# Fitting a helical minibinder to a LytTR family regulator

How can a pair of helices cover a sheet that mixes aromatic rings with charges of both signs? That is the problem posed by this site on a LytTR family transcriptional regulator from Absicoccus porci. Rings and nonpolar side chains gain from being buried, while charged groups taken out of water need new partners.

All structures and binding outcomes here are computed, and none has been measured in an experiment.

Target sequence: MKVVYEQVHEMEEESAYIRAVEKTSTIQSAIDLLKSGDGVIWCRHQNKIIRIPMHQIYYVESVDKHTYVYLMNTWYETKHRLYELENVLDPLFARCSKAMIINLRKVKQVQYEMGGRMRAELFNGEEVIISRSYVKEIKRRLDL

Starting binder sequence: DEVEAIMERAARSDDERFRRFGPALRRLQEEIRQAKSPEDREYYRIELARLLKRVKFALEQQAQ

Modelled complex:
Amino acid sequence: MKVVYEQVHEMEEESAYIRAVEKTSTIQSAIDLLKSGDGVIWCRHQNKIIRIPMHQIYYVESVDKHTYVYLMNTWYETKHRLYELENVLDPLFARCSKAMIINLRKVKQVQYEMGGRMRAELFNGEEVIISRSYVKEIKRRLDL
Amino acid sequence: DEVEAIMERAARSDDERFRRFGPALRRLQEEIRQAKSPEDREYYRIELARLLKRVKFALEQQAQ
């Protein structure tokens, strides 16, 4: 299959166009990968309801029974509970503790931490802890 | 000191997001004091640092 890459300006909409005789399992897997992060989570801030694209989300956290969606520098509350978001967020989101779901796309590096935990550094410079019971699954997802 | 000052500003903020985070920051400080192991103390310290950084940045944006 011939593949062409073209860089677009940062404000332009990105797209992909695939021509094939048939949609093989390999092509379907590529389509699914390209579409990951296209979903949205509706959030609230003051009197506004805000559409948040999943690809902008760094992590989701429950704090005192309230669920927050964290972007690069800001965060918003959502009405959804963490367990509901596990069913809505795309496959590249993974539970990393009882109180947090992380977007694995945003993980820059990981290191072992004390007590069988891991510390993940995100592309915005933040660090989050992967709790002991979630380390095995996160390592599997990151192919470590 | 600096941590306590930030938490006091967050607790006084009218922003509903800060109403939850001030108490959360104070609880994390208490968990650090009460930590039964170096592992748990470091866990809570990292969590405190993450949330404190977010609150500090947001408070600085509101001051502009």

The binder's helix 2 lies over the target's H45, Y68 and W75. Helix 3 runs from the target's R117 and R119, past its E61 and E126, to N73. Each step mutates the current lead, the best design so far, and is compared with it.

## Step 1: F21M, Y43E, I46W and A58V

Combining F21M, Y43E, I46W and A58V gives a much poorer predicted binder. In the lead, F21 rests against target V63, Y68 and W75, Y43 and I46 share target I129, and A58 meets target W75. The variant cannot be placed reliably, so its contacts are unknown. Disturbed packing on both helices is a plausible cause.

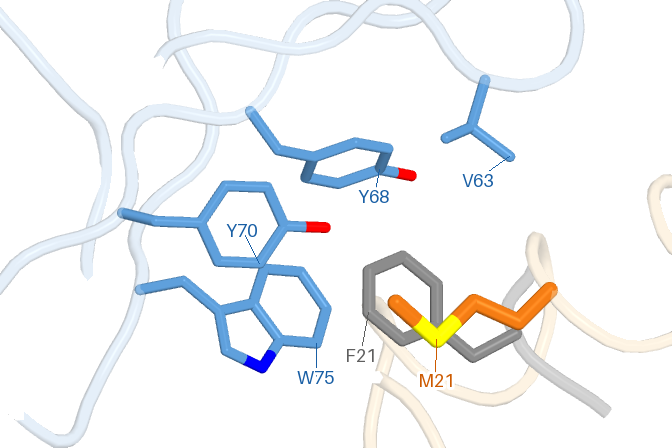
F21M near target V63, Y68, Y70 and W75, with the old side chain gray, the new one orange and target residues blue. Dashes in these pictures mark polar contacts in a single prediction; only those that persist from model to model count as bonds in the text.

## Step 2: L51S

With L51S, the design is a poorer predicted binder. The helix 3 leucine only grazes target E61 and Y70, and serine makes no lasting contact. Binder F21 also loses target V63 and Y68, suggesting that a longer side chain at 51 helps seat its neighbours.

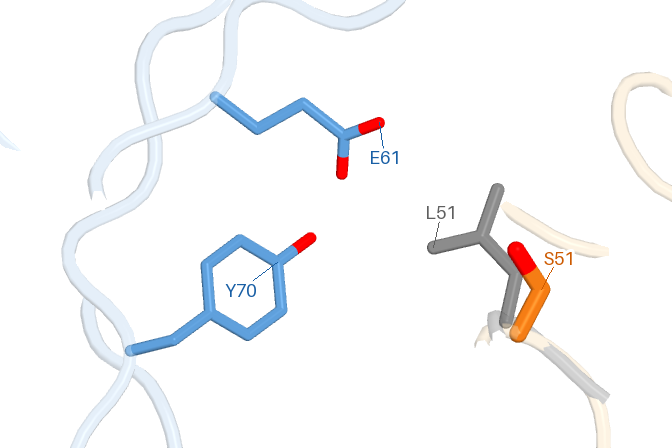
L51S beside target E61 and Y70.

## Step 3: E16D, R17M, E42P and R50V

E16D, R17M, E42P and R50V together yield a far poorer predicted binder. No trustworthy binding geometry emerges. The mutations remove side chains that hydrogen-bond to target T74 (R17) and form salt bridges with target R119 (E42) and E61 (R50). Proline may also distort helix 3, but these effects cannot be separated.

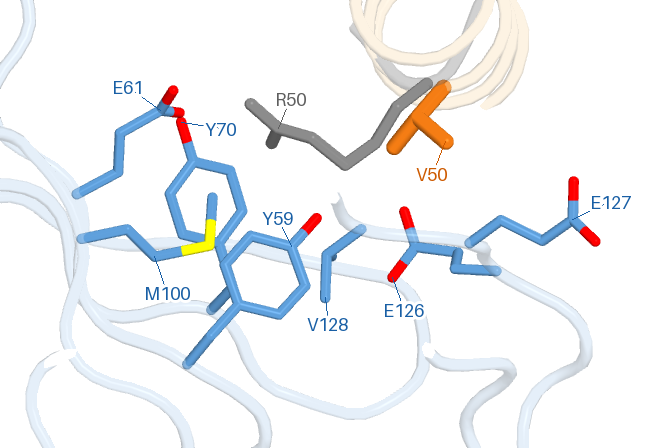
R50V, overlaid on the earlier design's pose, near target Y59, E61 and E126.

## Step 4: D15Q, F18M, R27I and E47L

The variant carrying D15Q, F18M, R27I and E47L is a much poorer predicted binder. M18 keeps the contact F18 had with target W75, but Q15 leaves target H45, I27 gives up the salt bridge to target D64, and binder R17 loses its hydrogen bond to target T74. These losses may outweigh any relief from removing E47's charge beside target E61.

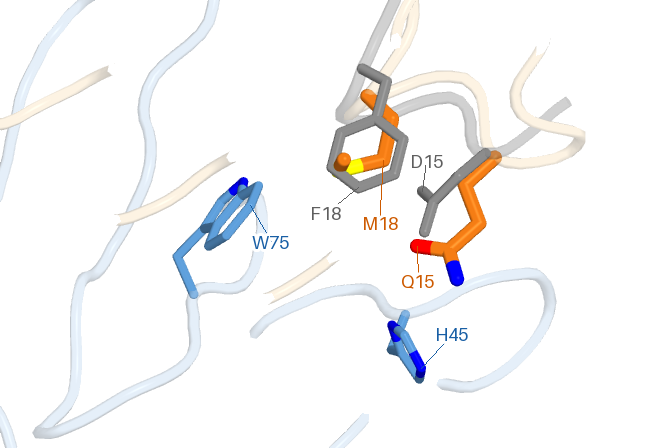
F18M and D15Q with target H45 and W75.

## Step 5: A24Y

A24Y makes a better predicted binder and becomes the current lead. On helix 2, alanine hardly reaches target V63, whereas tyrosine lies against it, probably filling unused space. Binder V55 also gains contact with target W75, although F21 loses target V63 and Y43 loses target R117.

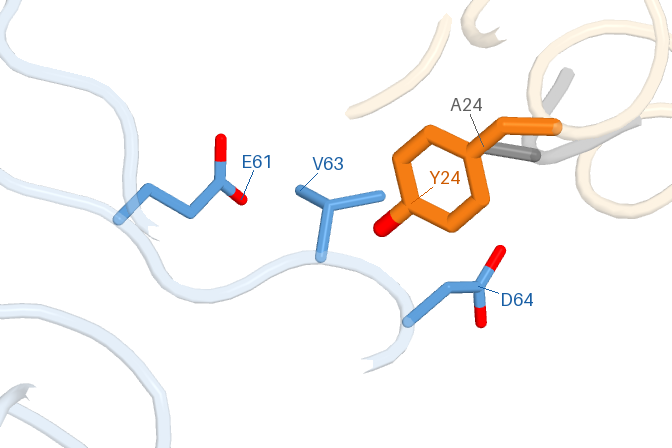
A24Y near target E61, V63 and D64.

## Step 6: E8A

E8A leaves predicted binding essentially unchanged and is not kept. Neither side chain at this helix 1 position engages the target, so there is little to gain or lose.

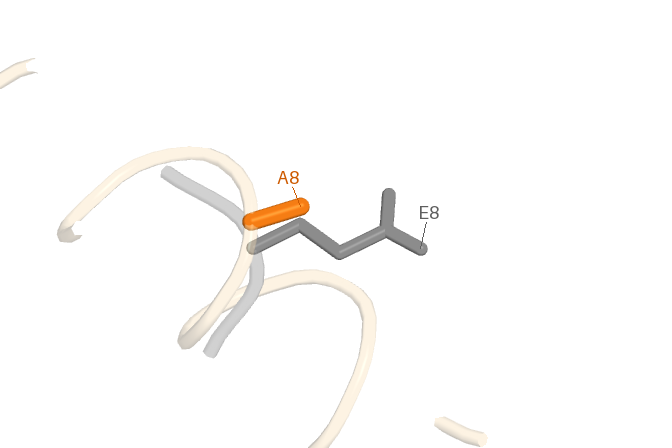
E8A, with no target residue close enough to draw.

## Step 7: F21R, P38E, E39L and R54Y

Introducing F21R, P38E, E39L and R54Y produces a far poorer predicted binder. R21 retains the aromatic contacts and hydrogen-bonds to target Y70. Y54 touches a broad patch but lacks the arginine's salt bridge to target E126 and hydrogen bonds to target Y59 and T74. At the start of helix 3, E38 makes no contact and L39 loses the backbone bond to target R117. Broader contact may not compensate for lost polar pairing.

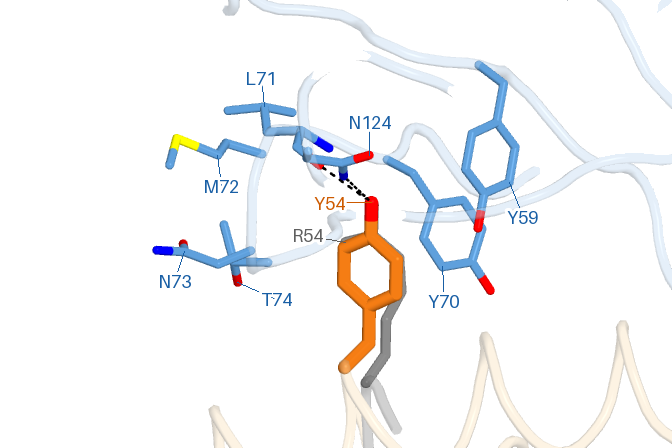
R54Y among target Y59, Y70, L71, N73, T74 and N124.

## Step 8: D15S and R54E

Pairing D15S with R54E results in a much poorer predicted binder. Its position on the target is uncertain. D15 only brushes target H45 in the lead, so the likelier cause is R54E, which puts an acid where arginine paired with target E126.

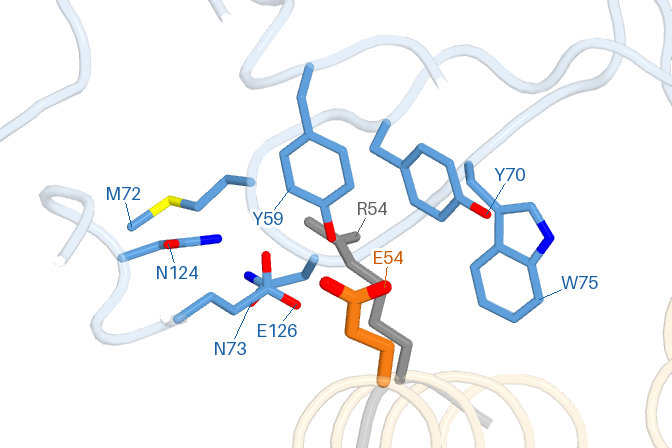
R54E, overlaid on the earlier design's pose, near target Y59, W75 and E126.

## Step 9: F21E, D40Y, E47Y and R54I

F21E, D40Y, E47Y and R54I also give a far poorer predicted binder. Again the model finds no dependable arrangement. F21E puts a charge where a ring met target Y68 and W75, and isoleucine cannot supply R54's side-chain hydrogen bonds. Either could matter, as could the two tyrosines replacing acids on helix 3.

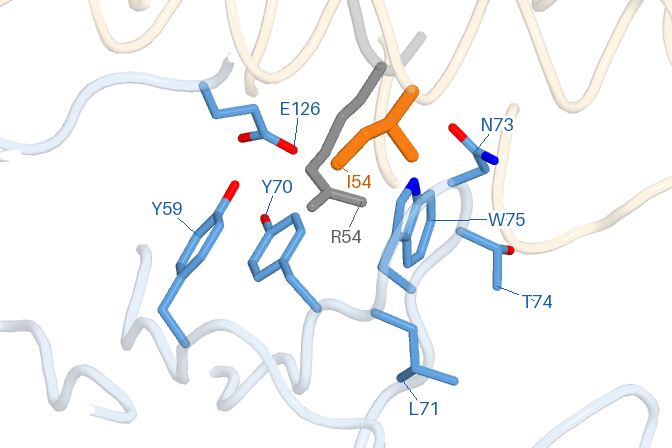
R54I near target Y59, Y70, W75 and E126.

## Step 10: K53R

With K53R alone, the design is a comparable predicted binder, and the lead stands. The helix 3 lysine has no regular partner, while arginine hydrogen-bonds to the backbone of target N124 and lies along G125 and E126. New contacts do not always bring a predicted gain.

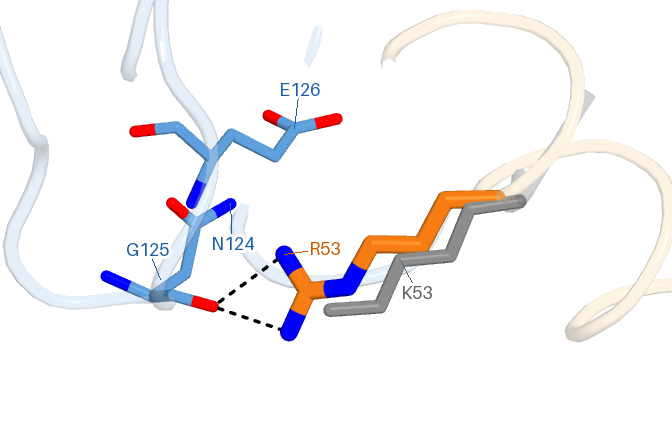
K53R beside target N124, G125 and E126.

## Step 11: D15N and R17K

D15N with R17K is a poorer predicted binder. K17 preserves the hydrogen bonds to target T74 and W75, but neither new residue holds onto target H45, and binder V55 leaves target W75. Even conservative mutations appear able to loosen this edge of the interface.

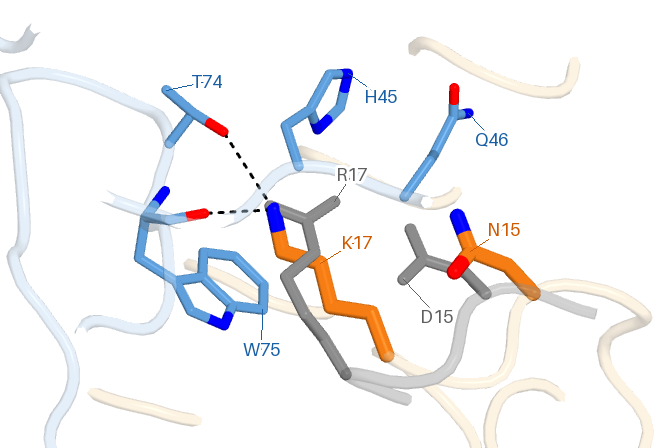
R17K and D15N near target H45, Q46, T74 and W75.

## Step 12: R17L, E39L, K53R and F57Y

The combination of R17L, E39L, K53R and F57Y is a better predicted binder, and all four mutations are carried forward. L17 trades arginine's hydrogen bonds for nonpolar contact with target Y68 and W75. Binder D15 now hydrogen-bonds to target H45, and R20 to target Y68.

On helix 3, L39 keeps target M114 and the backbone bond to R117, and Y57 stays against target N73. R53 forms a salt bridge with target E126 and hydrogen bonds with N73 and the M72 backbone. Leucine plausibly suits the aromatic surface, but no single mutation can take the credit. K53R was neutral alone, and E39L appeared in a much poorer variant, so context seems important.

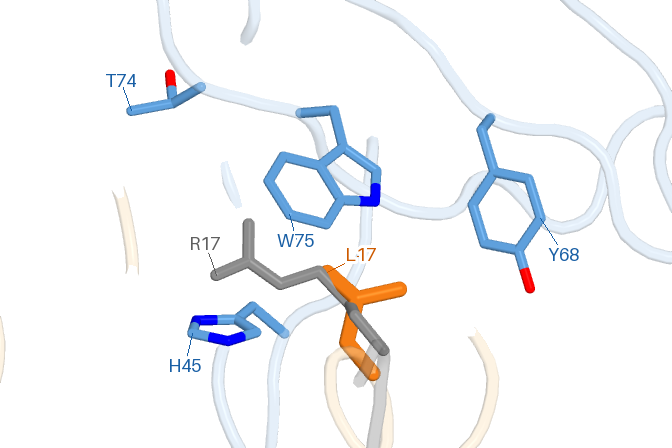
R17L near target H45, Y68, T74 and W75.

## Step 13: R20N

R20N turns the lead into a poorer predicted binder. From helix 2, arginine lies against target H66, hydrogen-bonds to Y68 and pairs with E77. The short, neutral asparagine only skims them. Binder F21 gains target Y70 and Y24 gains a hydrogen bond to target E61, apparently too little to replace arginine's reach and charge.

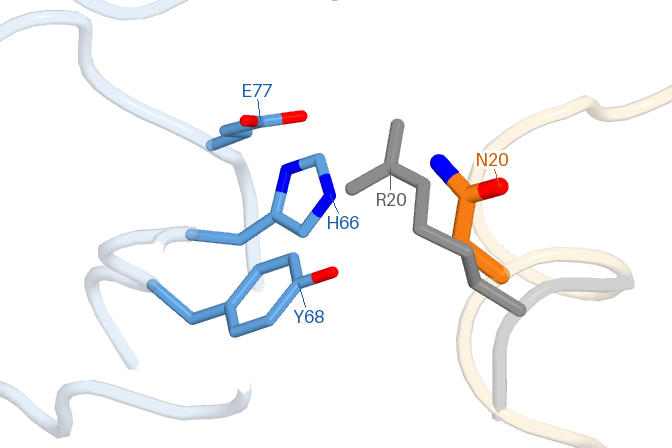
R20N facing target H66, Y68 and E77.

## Step 14: I46K

A far poorer predicted binder results from I46K. The helix 3 isoleucine nestles against target R119, E127 and I129. Lysine pairs with E127, but abandons I129 and brings positive charge near R119. Binder E42 loses its salt bridge to that arginine, and L39 and R53 lose hydrogen bonds. Despite its charged surroundings, this position seems to need a nonpolar group.

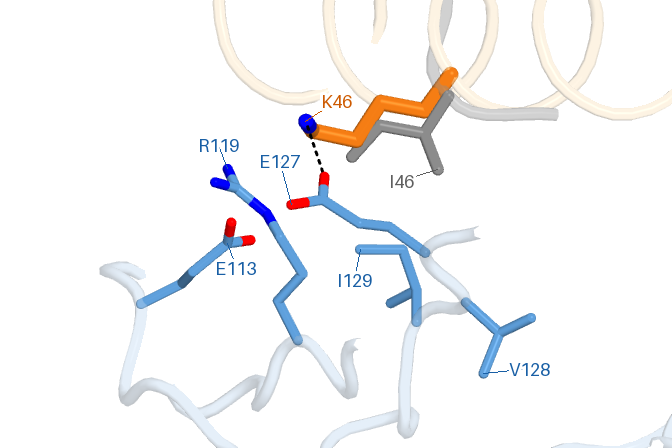
I46K among target E113, R119, E127 and I129.

## Step 15: F21Y, L39F, I46S and E47R

Together, F21Y, L39F, I46S and E47R make a much poorer predicted binder. Arginine at 47 could in principle complement target E61, but the complex is too uncertain to show whether it does. Serine removes nonpolar bulk beside target I129, a plausible cost, though the changes at 21 and 39 may contribute.

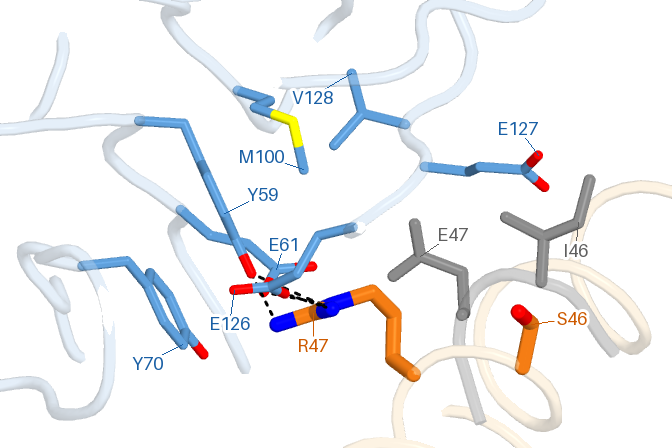
E47R and I46S near target Y59, E61, E127 and V128.

## Step 16: E42D and L51R

E42D plus L51R is a better predicted binder and takes over as the current lead. D42 keeps the salt bridge to target R119 and adds one to R117, despite lying near target E113. R51 exchanges leucine's contact with target Y70 for a salt bridge to E61. Binder Y24 also settles against target Y68 and hydrogen-bonds to it. Better charge matching along helix 3 probably helps, though neither mutation is tested alone.

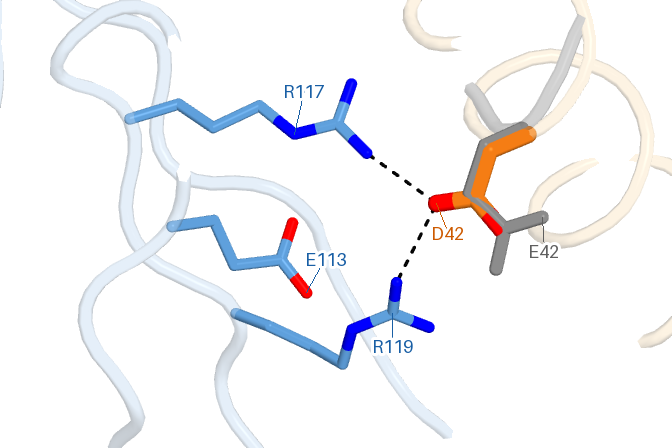
D42, from the E42D mutation, beside target E113, R117 and R119.

## Step 17: I46V

The I46V variant is an about equally good predicted binder, so isoleucine stays. Valine loses target R119 but still covers E127 and I129. Unlike lysine, it preserves the nonpolar contact with I129, which may explain why it is tolerated.

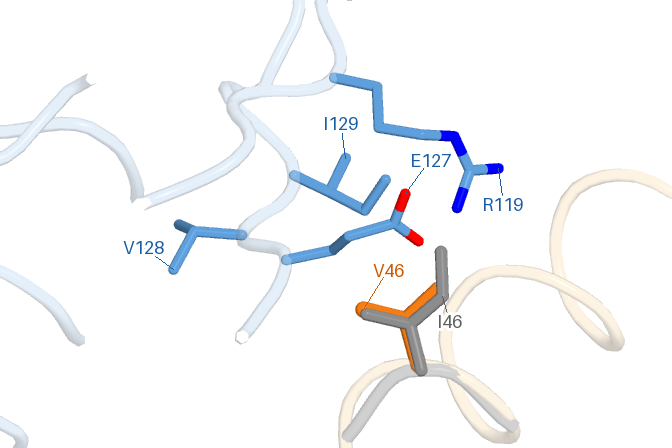
I46V near target R119, E127 and I129.

## Step 18: F21M, K36T, Y43E and R54F

With F21M, K36T, Y43E and R54F, the design becomes a far poorer predicted binder. M21 retains target W75 but loses Y68, as does binder Y24. E43 still touches target I129, and loop position 36 remains off the interface. F54 keeps nonpolar contacts but none of arginine's polar bonds. New hydrogen bonds from binder R50 and R51 apparently cannot offset these losses.

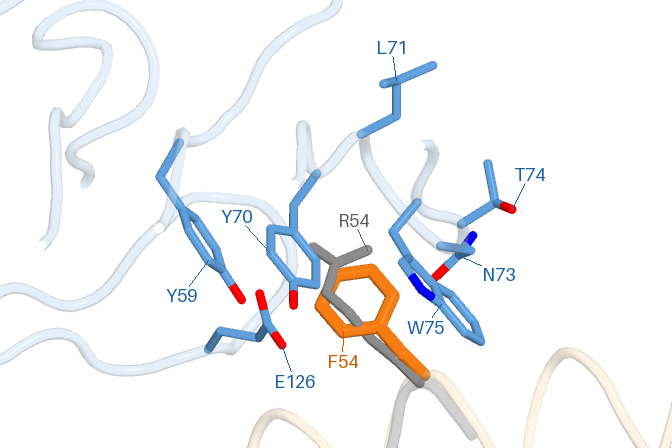
R54F near target Y59, Y70, W75 and E126.

## Step 19: R54F

On its own, R54F is a poorer predicted binder. The ring still meets target Y70, N73 and W75, but cannot hydrogen-bond to Y59 or the backbone of L71, N73 and T74. Both position 54 and binder R53 lose their salt bridges to target E126. This points to arginine's polar network as valuable in itself. The larger drop in step 18 suggests that the accompanying mutations add a further cost.

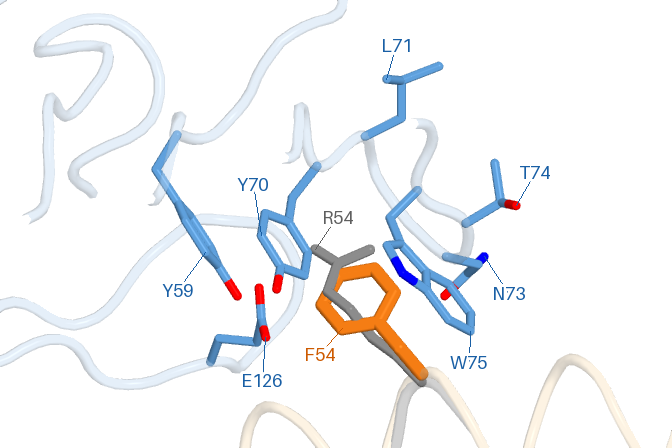
R54F with target Y59, L71, N73, T74 and E126.

## What the predictions favor at this site

The best design is the lead from step 16, carrying R17L, A24Y, E39L, E42D, L51R, K53R and F57Y. It is a far better predicted binder than the starting design, and its interface is modelled with confidence.

Final binder sequence: DEVEAIMERAARSDDELFRRFGPYLRRLQEEIRQAKSPLDRDYYRIELARRLRRVKYALEQQAQ

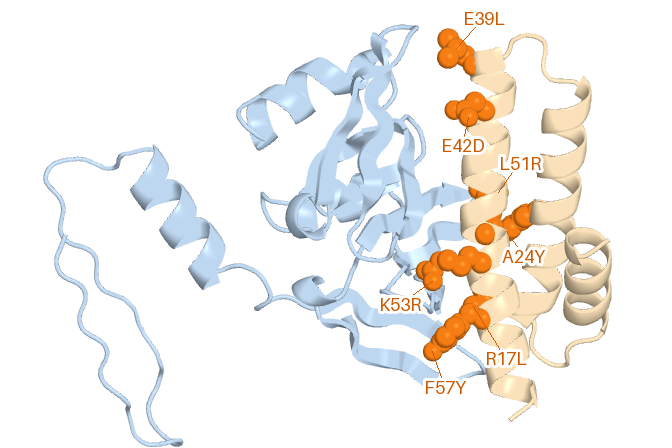
The final complex, with the target pale blue, the binder pale orange and side chains that differ from the start as orange spheres.

On helix 2, the predictions favor nonpolar and aromatic side chains over the target's V63, Y68 and W75, supplied by binder L17, F18, F21 and Y24. Tyrosine at 24 is the one gain shown in isolation. Beside them, position 20 favors a long, positive side chain that reaches target E77.

On helix 3, they favor arginine at 54, where it joins hydrogen bonds to a salt bridge with target E126, and a compact nonpolar residue, isoleucine or valine, at 46 against target I129. The best design also places arginines at 50 and 51 opposite target E61, another at 53 beside target E126, and aspartate at 42 opposite target R117 and R119, although their individual contributions are less certain.

The predictions argue against lysine at 46, short polar residues at 20 or 51, and replacing R54. Every variant that alters F21 also fares poorly, though always with other mutations present. A new contact appears most useful when it leaves the surrounding packing and charge pairs largely intact.